The target is a YdhG-like domain-containing protein from Vibrio.

Target sequence (residues cited without a prefix): MQYDLDVRSDHKTLFLLIRRILIEDFKLLETRKQRITSYSTPNGGVCHMRTTKSGVDIGFLKGIHMIDTYNKLTGTGKVMRVLSIKDAELKIIIHYLSQAIKISTTTR

Starting antibody Fv (heavy chain H: and light chain L:, each numbered sequentially): VH: QVQLVQSGAEVKKPGASVKVSCKASGYGATVSYIHWVRQAPGQGLEWMGRIILEGDLTKYAPRLQDRVTMTRDTSTSTVYMELSSLRSEDTAVYYCARDDVYEQTYMAYWGQGTTVTVSS VL: DVVMTQSPLSLPVTLGQPASISCKSSQSLLDKNGFTTLNWFQQRPGQSPRRLIYEVSNRASGVPDRFSGSGSGTDFTLKISRVEAEDVGVYYCMQALGGLPTFGQGTRLEIK

Predicted complex (target, then binder):
């Protein structure tokens, strides 16, 4: 499981910090998959997360609907966008997470 | 080191509100989870809720959620706890406590406490 | 709500003798990831609480090694191997499963 690599990573402290926010503050359901850890509400998937060589990546499943206020989102796919995090910039992280939660709880 | 300094004692009448401050300072993790815990005279500890100093995330104890509000001022590194519709049962010492984010541990550092007395 | 039940609530101890405090939870505190967020706090007379033990058995910085924590699942214990006069106070266990902390009722330790 990718989770087992993440908690042994050089970036485990940052990974576990963001994980705590996702689970305790945003009340997301964690599902550990072979290559990624996913976070969801009853209404569907919100994001997934893994460590990288340089930090932590959060993939937002409905990222195209997010406002990229800090110009930090990347990715060229149809819907998903990625936030790559090197340190605990919580204001920025919470800004993007809050949007993702709001988008996932809103019916189309 | 990590220090939490709270505002001074308050005397209030039933039905009023009280707002207690907690200023955080010192070196440590950039994330500041600040909890509020109260202790009535001769009684045990009761968790009231917590706030992230650097964000707009709050969580309140279900028993108090209709009366408690926690806010922050990041420019002064201060969090506030406001309890409304005060009753005599709210007479207590109110503590703020900060997590250690590096260790991922709860309430590692405590303020000195603020006595709130609710009397008619 | 996870209910934490401590015993005894009052614990008179002779100086130099061991002391043991039990804390039981209404449900298992072992989370899906193998973590158990069970803490012990000490409150000396007239002082703010301070953390003694975190994650069941880890002593906080500055805590003497005569304090130890143990347990798993629903049953946890704080032990003091040799009680000293400075150990007088109230001891609380606390769990934080799901980010919703609850405390035990407290155990008042006194010197006989």
């Amino acid at each position: 499981m990718q989770y087992d690599l993440d908690v042994r990573s050089d970036h485990k402290t940052l990974f576990l910090l963001i994980r705590r926010i996702l689970i305790e503050d945003f009340k997301l359901l964690e599902t550990r998959k072979q290559r990624i850890t996913s976070y969801s509400t009853p209404n569907g998937g919100v994001c997934h997360m893994r460590t990288t060589k340089s930090g932590v990546d959060i993939g937002f499943l409905k990222g195209i609907h997010m406002i990229d206020t800090y110009n930090k989102l990347t990715g060229t796919g149809k819907v998903m966008r990625v936030l790559s995090i090197k340190d605990a910039e919580l204001k920025i992280i919470i800004h993007y997470l809050s949007q993702a939660i709001k988008i996932s709880t809103t019916t189309r | 080191q990590v220090q939490l300094v709270q505002s001074g004692a308050e005397v209030k009448k039933p039905g009023a509100s009280v707002k207690v401050s907690c200023k955080a300072s010192g070196y440590g993790a950039t994330v500041s989870y600040i909890h509020w815990v109260r202790q009535a005279p001769g009684q045990g500890l009761e968790w009231m809720g917590r706030i992230i100093l650097e964000g707009d995330l709050t969580k309140y104890a279900p028993r108090l959620q209709d009366r408690v509000t926690m806010t922050r001022d990041t420019s002064t590194s201060t969090v506030y706890m406001e309890l409304s519709s005060l009753r005599s049962e709210d007479t207590a010492v109110y503590y703020c406590a900060r997590d250690d984010v590096y260790e991922q541990t709860y309430m590692a550092y405590w303020g000195q406490g603020t006595t709130v007395t609710v009397s008619s | 709500d996870v209910v934490m039940t401590q015993s005894p609530l009052s614990l008179p101890v002779t100086l130099g003798q061991p002391a043991s405090i039990s804390c039981k939870s209404s449900q298992s505190l072992l989370d899906k990831n193998g973590f158990t967020t069970l803490n012990w706090f000490q409150q000396r007379p007239g002082q703010s609480p301070r953390r003694l033990i975190y994650e069941v058995s880890n002593r906080a910085s500055g805590v003497p090694d005569r304090f130890s924590g143990s347990g798993s699942g629903t049953d946890f214990t704080l032990k003091i191997s040799r009680v000293e006069a400075e150990d007088v106070g109230v001891y609380y266990c606390m769990q934080a499963l799901g980010g919703l902390p609850t405390f035990g009722q407290g155990t008042r330790l006194e010197i006989k």

Every structure and binding outcome described here was predicted by computation rather than measured.

## Variant 1: L:Asn33Ser

Adding L:Asn33Ser to the starting design was predicted to make binding weaker. In CDR-L1, the asparagine had only grazed target Arg19, Glu30 and Arg32, yet with serine the binder could not be placed reliably. Such marginal contacts did not explain the loss.

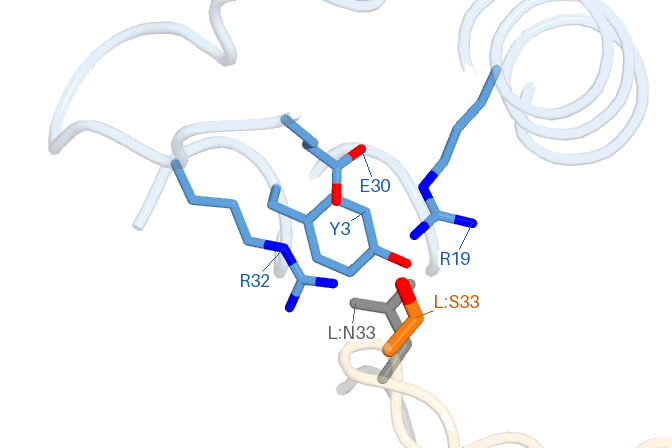
L:Asn33Ser is overlaid on the earlier pose, with the old side chain gray, the new one orange, and target Tyr3, Arg19, Glu30 and Arg32 blue. The close-ups each come from a single predicted structure, whose polar contacts are dashed; the text follows the consensus of the predictions, so the two can differ.

## Variant 2: H:Tyr106Trp

With H:Tyr106Trp, the binder was expected to bind less strongly than the start. This CDR-H3 tyrosine had rested against Arg20 and hydrogen-bonded to Glu24, whereas tryptophan left the binding mode uncertain. The bulkier indole, lacking a hydroxyl, probably could not serve both partners.

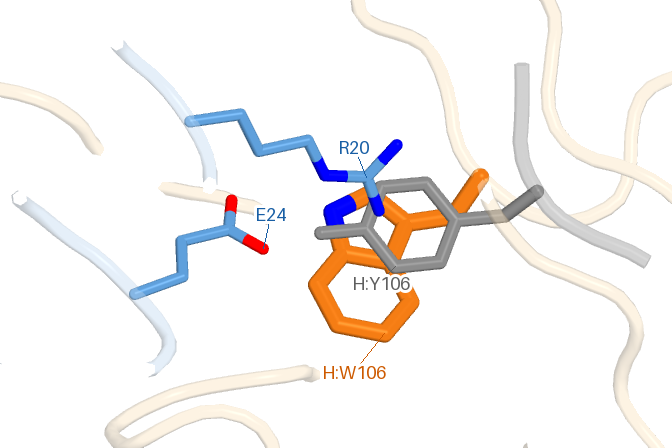
H:Tyr106Trp is shown beside target Arg20 and Glu24.

## Variant 3: H:Tyr33Leu

Put simply, H:Tyr33Leu made the modelled binder stick less tightly. The tyrosine, in CDR-H1, had lain against Arg20 while hydrogen-bonding to Asp25. No dependable complex emerged with leucine, which offered hydrophobic bulk but presumably could not replace the flat ring and its hydroxyl.

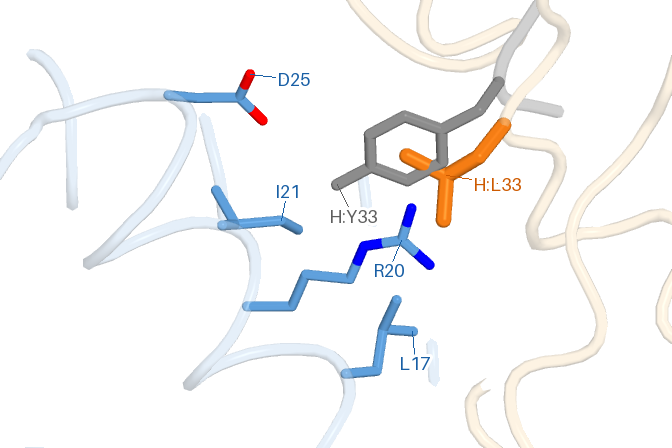
H:Tyr33Leu appears with target Leu17, Arg20, Ile21 and Asp25.

## Variant 4: H:Tyr33Asn

Under H:Tyr33Asn, predicted affinity moved sharply downward, and the pose was again unresolved. Asparagine can donate a hydrogen bond, but it was probably too short to reach Asp25 and too small to cover Arg20. The start remained the running best.

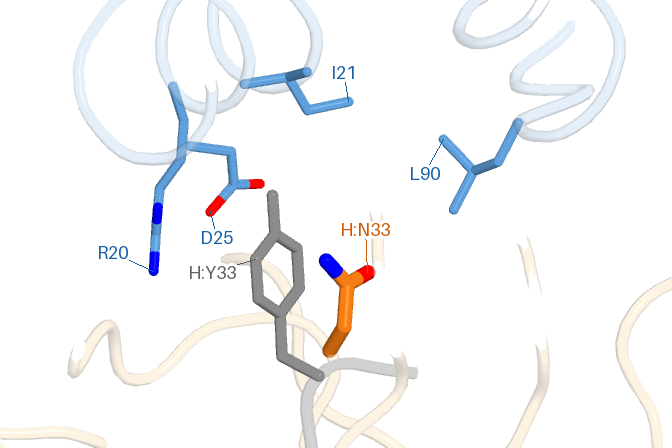
H:Tyr33Asn appears with target Arg20, Ile21, Asp25 and Leu90.

## Variant 5: H:Val31Thr

Under H:Val31Thr, computed affinity for the target went up greatly, and this variant became the running best. Valine in CDR-H1 had leaned on Leu90, while threonine settled against Leu17 and Ala88. In CDR-H3, H:Glu103 gained a salt bridge to Lys12, and H:Gln104 gained both packing and a hydrogen bond with Arg20.

Threonine keeps valine's branched shape but exchanges a methyl for a hydroxyl. The benefit may have come from a small reseating of the binder that engaged CDR-H3 more fully.

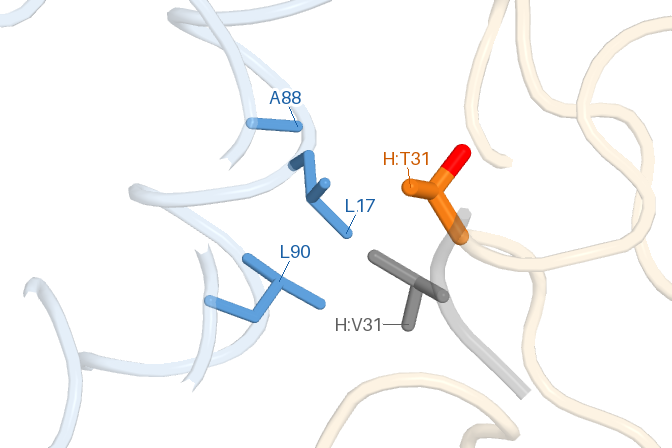
H:Val31Thr is shown among target Leu17, Ala88 and Leu90.

## Variant 6: H:Gly55Ala

Adding H:Gly55Ala to the running best weakened predicted binding. The CDR-H2 glycine had merely brushed Leu90 and Ile94. Alanine packed against Ile94, and H:Thr31 picked up Leu90, but H:Leu57 lost Ile21 and the bridge from H:Glu103 to Lys12 broke. These losses apparently outweighed both the new packing and the relief of a close approach between positive H:Arg50 and Arg20.

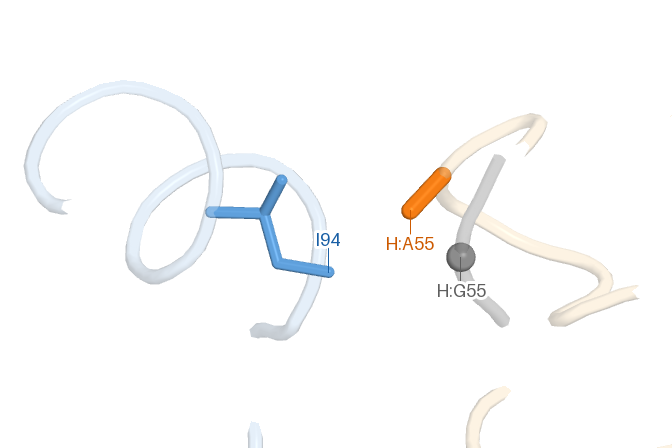
H:Gly55Ala is shown next to target Ile94.

## Variant 7: L:Phe35Glu

Once given L:Phe35Glu, the binder was expected to bind more strongly, and the substitution was carried forward. In CDR-L1, phenylalanine had rested on Tyr3 and Arg32. Glutamate instead formed salt bridges with Arg19 and Arg32, although L:Lys32 lost its contact with Leu29. A carboxylate seemed to suit this basic patch better than an aromatic ring.

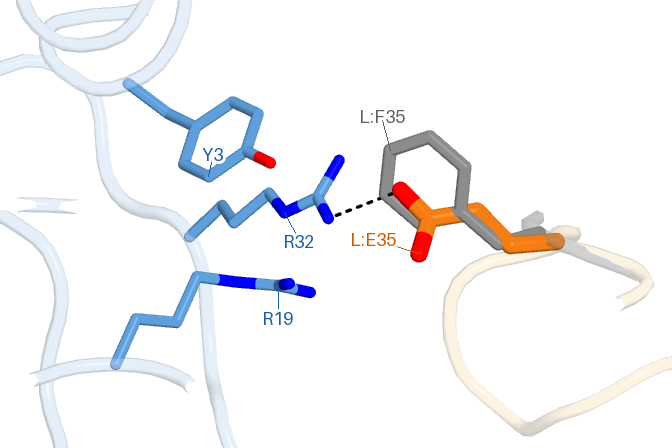
L:Phe35Glu is drawn with target Tyr3, Arg19 and Arg32.

## Variant 8: L:Glu35Asp

In short, L:Glu35Asp left the modelled binder sticking about as tightly as before. Aspartate kept the bridges to Arg19 and Arg32, and L:Lys32 regained Leu29. Negative charge appeared to matter more here than side-chain length. The running best retained glutamate.

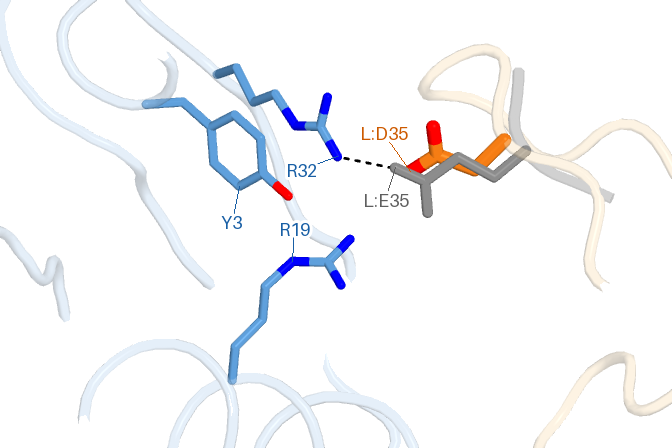
L:Glu35Asp is drawn with target Tyr3, Arg19 and Arg32.

## Variant 9: H:Gln104Arg

Under H:Gln104Arg, the binder's computed affinity moved downward. Glutamine had lain along Leu16, Leu17 and Arg20 on a target helix and hydrogen-bonded to Arg20. Arginine kept only Leu16 and brought its positive charge near Arg19. The lost contacts, perhaps compounded by repulsion, probably cost more than was recovered when L:Lys32 returned to Leu29.

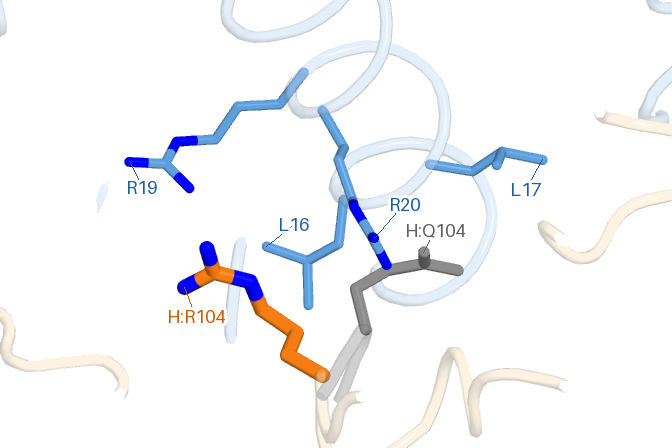
H:Gln104Arg appears beside target Leu16, Leu17, Arg19 and Arg20.

## Variant 10: H:Val101Ile

Under H:Val101Ile, predicted affinity held roughly steady. Either side chain at this CDR-H3 position sat against Thr13, so the extra carbon found no new partner. Valine stayed in the running best.

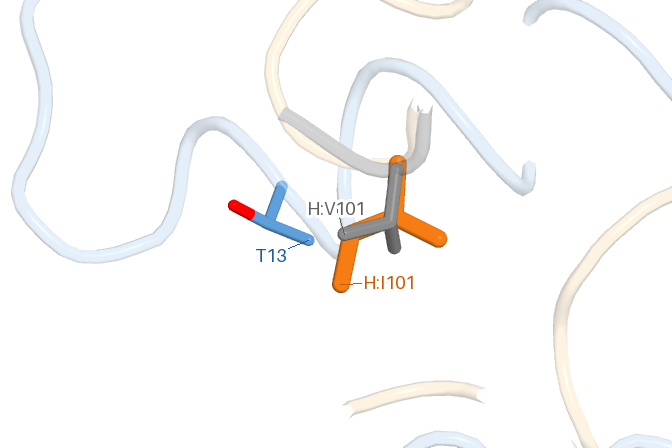
H:Val101Ile is shown next to target Thr13.

## Variant 11: H:Arg50Gln

Introducing H:Arg50Gln was predicted to make binding much weaker. The CDR-H2 arginine had formed salt bridges with both Glu24 and Asp25, and the glutamine variant had no trustworthy pose. A shorter, neutral amide cannot form such bridges, which suggested that this charge pairing anchored the interface.

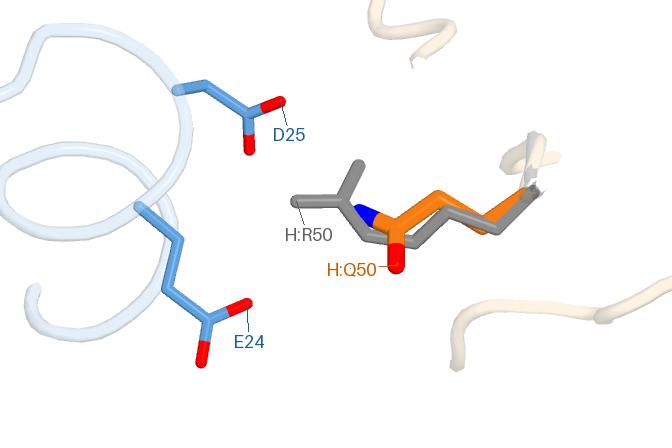
H:Arg50Gln is superimposed on the earlier pose, near target Glu24 and Asp25.

## Variant 12: H:Arg50Ser

Carrying H:Arg50Ser, the binder was expected to bind far less strongly, and its position on the target became uncertain. Serine had neither the charge nor the reach to engage Glu24 and Asp25 as arginine had. Together with glutamine, it implied that polarity alone was insufficient here.

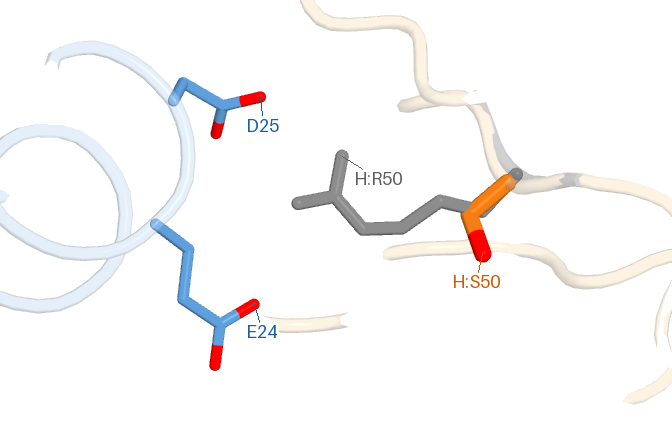
H:Arg50Ser is overlaid on the earlier pose, near target Glu24 and Asp25.

## Variant 13: H:Ile52Glu

Put simply, H:Ile52Glu made the binder stick far less tightly in the prediction. Isoleucine in CDR-H2 had nestled against Leu90, while glutamate yielded no convincing complex. A likely cause was the cost of stripping water from a carboxylate to set it against a hydrophobic surface.

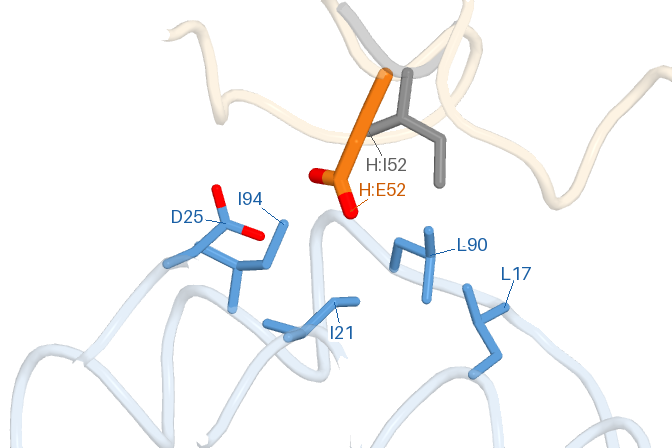
H:Ile52Glu is superimposed on the earlier pose, among target Leu17, Ile21, Asp25, Leu90 and Ile94.

## Variant 14: H:Gln104Glu

Under H:Gln104Glu, modelled affinity moved steeply downward. Glutamate kept Leu16 and formed a salt bridge with Arg19, and H:Tyr33 gained packing against Asp25. However, glutamine's contacts with Leu17 and Arg20 vanished, as did the bridge from H:Glu103 to Lys12 and a hydrogen bond from H:Tyr106 to Arg20.

Replacements of either charge had thus given up Leu17 and Arg20. The neutral amide's fit there seemed to be worth more than a new salt bridge.

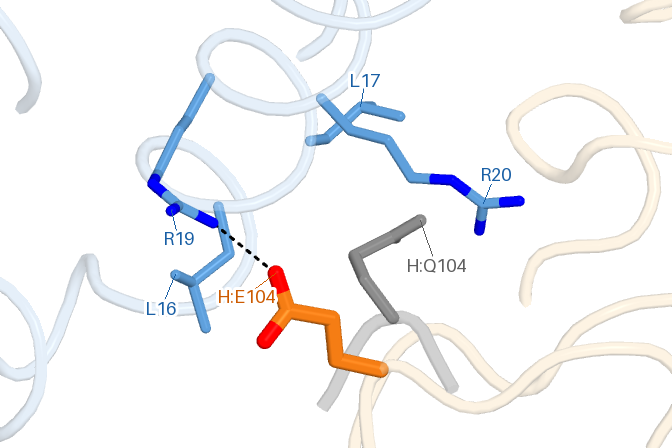
H:Gln104Glu appears beside target Leu16, Leu17, Arg19 and Arg20.

## Variant 15: H:Glu54Gly

Under H:Glu54Gly, predicted affinity went up, giving a new running best. The CDR-H2 glutamate had pressed against Leu90, whereas glycine only skimmed Leu90 and Lys91. Nearby H:Ile52 gained contact with Ile21, although H:Tyr106 lost its hydrogen bond to Arg20. Removing a charge from the hydrophobic patch, or freeing the backbone, may have let the loop settle better.

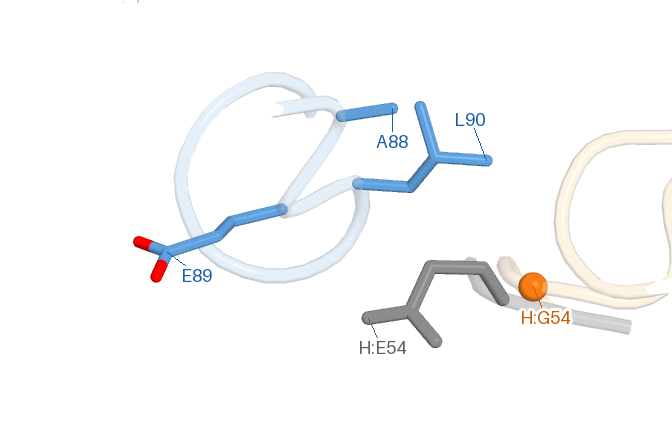
H:Glu54Gly is shown with target Ala88, Glu89 and Leu90.

## Variant 16: H:Tyr33Glu

Adding H:Tyr33Glu was computed to make binding much weaker, and no reliable pose remained. Glutamate lacked the ring that had covered Arg20 and the hydroxyl that had bonded to Asp25, and its charge may also have repelled that aspartate. As with leucine and asparagine, tyrosine's double role apparently went unfilled.

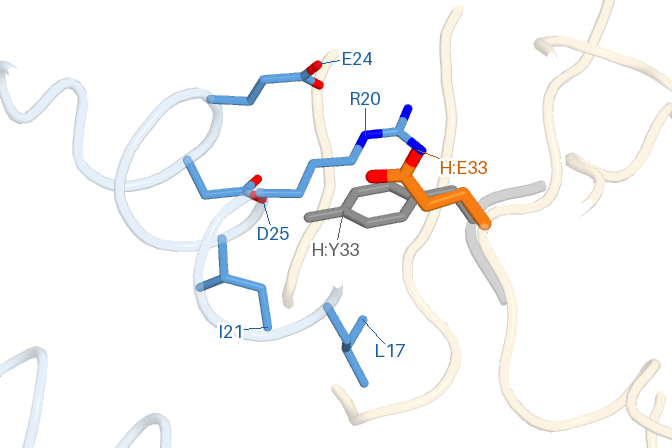
H:Tyr33Glu is overlaid on the earlier pose, among target Leu17, Arg20, Ile21, Glu24 and Asp25.

## The final design and the target's preferences

The best design overall combined H:Val31Thr, L:Phe35Glu and H:Glu54Gly. It was predicted to bind far better than the start, with a confidently modelled interface.

Final sequence: VH: QVQLVQSGAEVKKPGASVKVSCKASGYGATTSYIHWVRQAPGQGLEWMGRIILGGDLTKYAPRLQDRVTMTRDTSTSTVYMELSSLRSEDTAVYYCARDDVYEQTYMAYWGQGTTVTVSS VL: DVVMTQSPLSLPVTLGQPASISCKSSQSLLDKNGETTLNWFQQRPGQSPRRLIYEVSNRASGVPDRFSGSGSGTDFTLKISRVEAEDVGVYYCMQALGGLPTFGQGTRLEIK

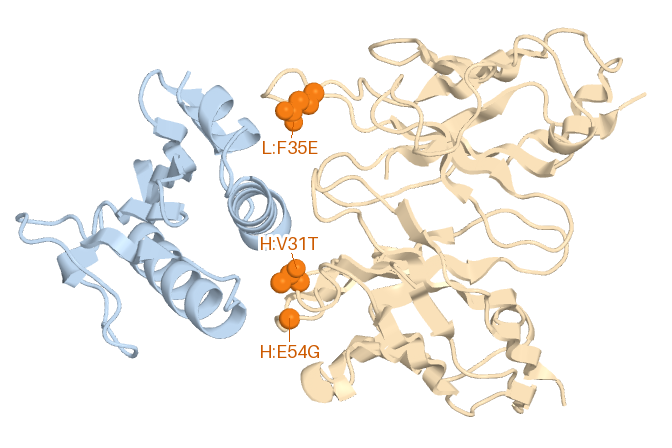
The whole final complex shows the target in pale blue and the binder in pale orange, with side chains that differ from the start as orange spheres.

The predictions favored a binder centred on the helical residues Arg20, Glu24 and Asp25. Tyrosines at H:33 and H:106 packed against Arg20 while hydrogen-bonding to the acids, H:Arg50 bridged both acids, and neutral H:Gln104 bonded to Arg20. H:Asp99 and H:Glu103 paired with Arg20 and Lys12 respectively, though neither was varied.

Around Leu17, Ile21, Leu90 and Ile94, the predictions favored threonine at H:31, hydrophobic isoleucine at H:52 and glycines at H:54 and H:55, alongside the unchanged H:Leu57. Opposite Arg19 and Arg32, they favored either acidic residue at L:35, with asparagine at L:33, which hydrogen-bonded to Glu30 in the final complex. Valine and isoleucine served about equally at H:101.

The changes to avoid, by the same predictions, were replacing either tyrosine, removing the positive charge at H:50, enlarging H:55, shortening L:33, and placing a charge at H:104 or an acid against Leu90.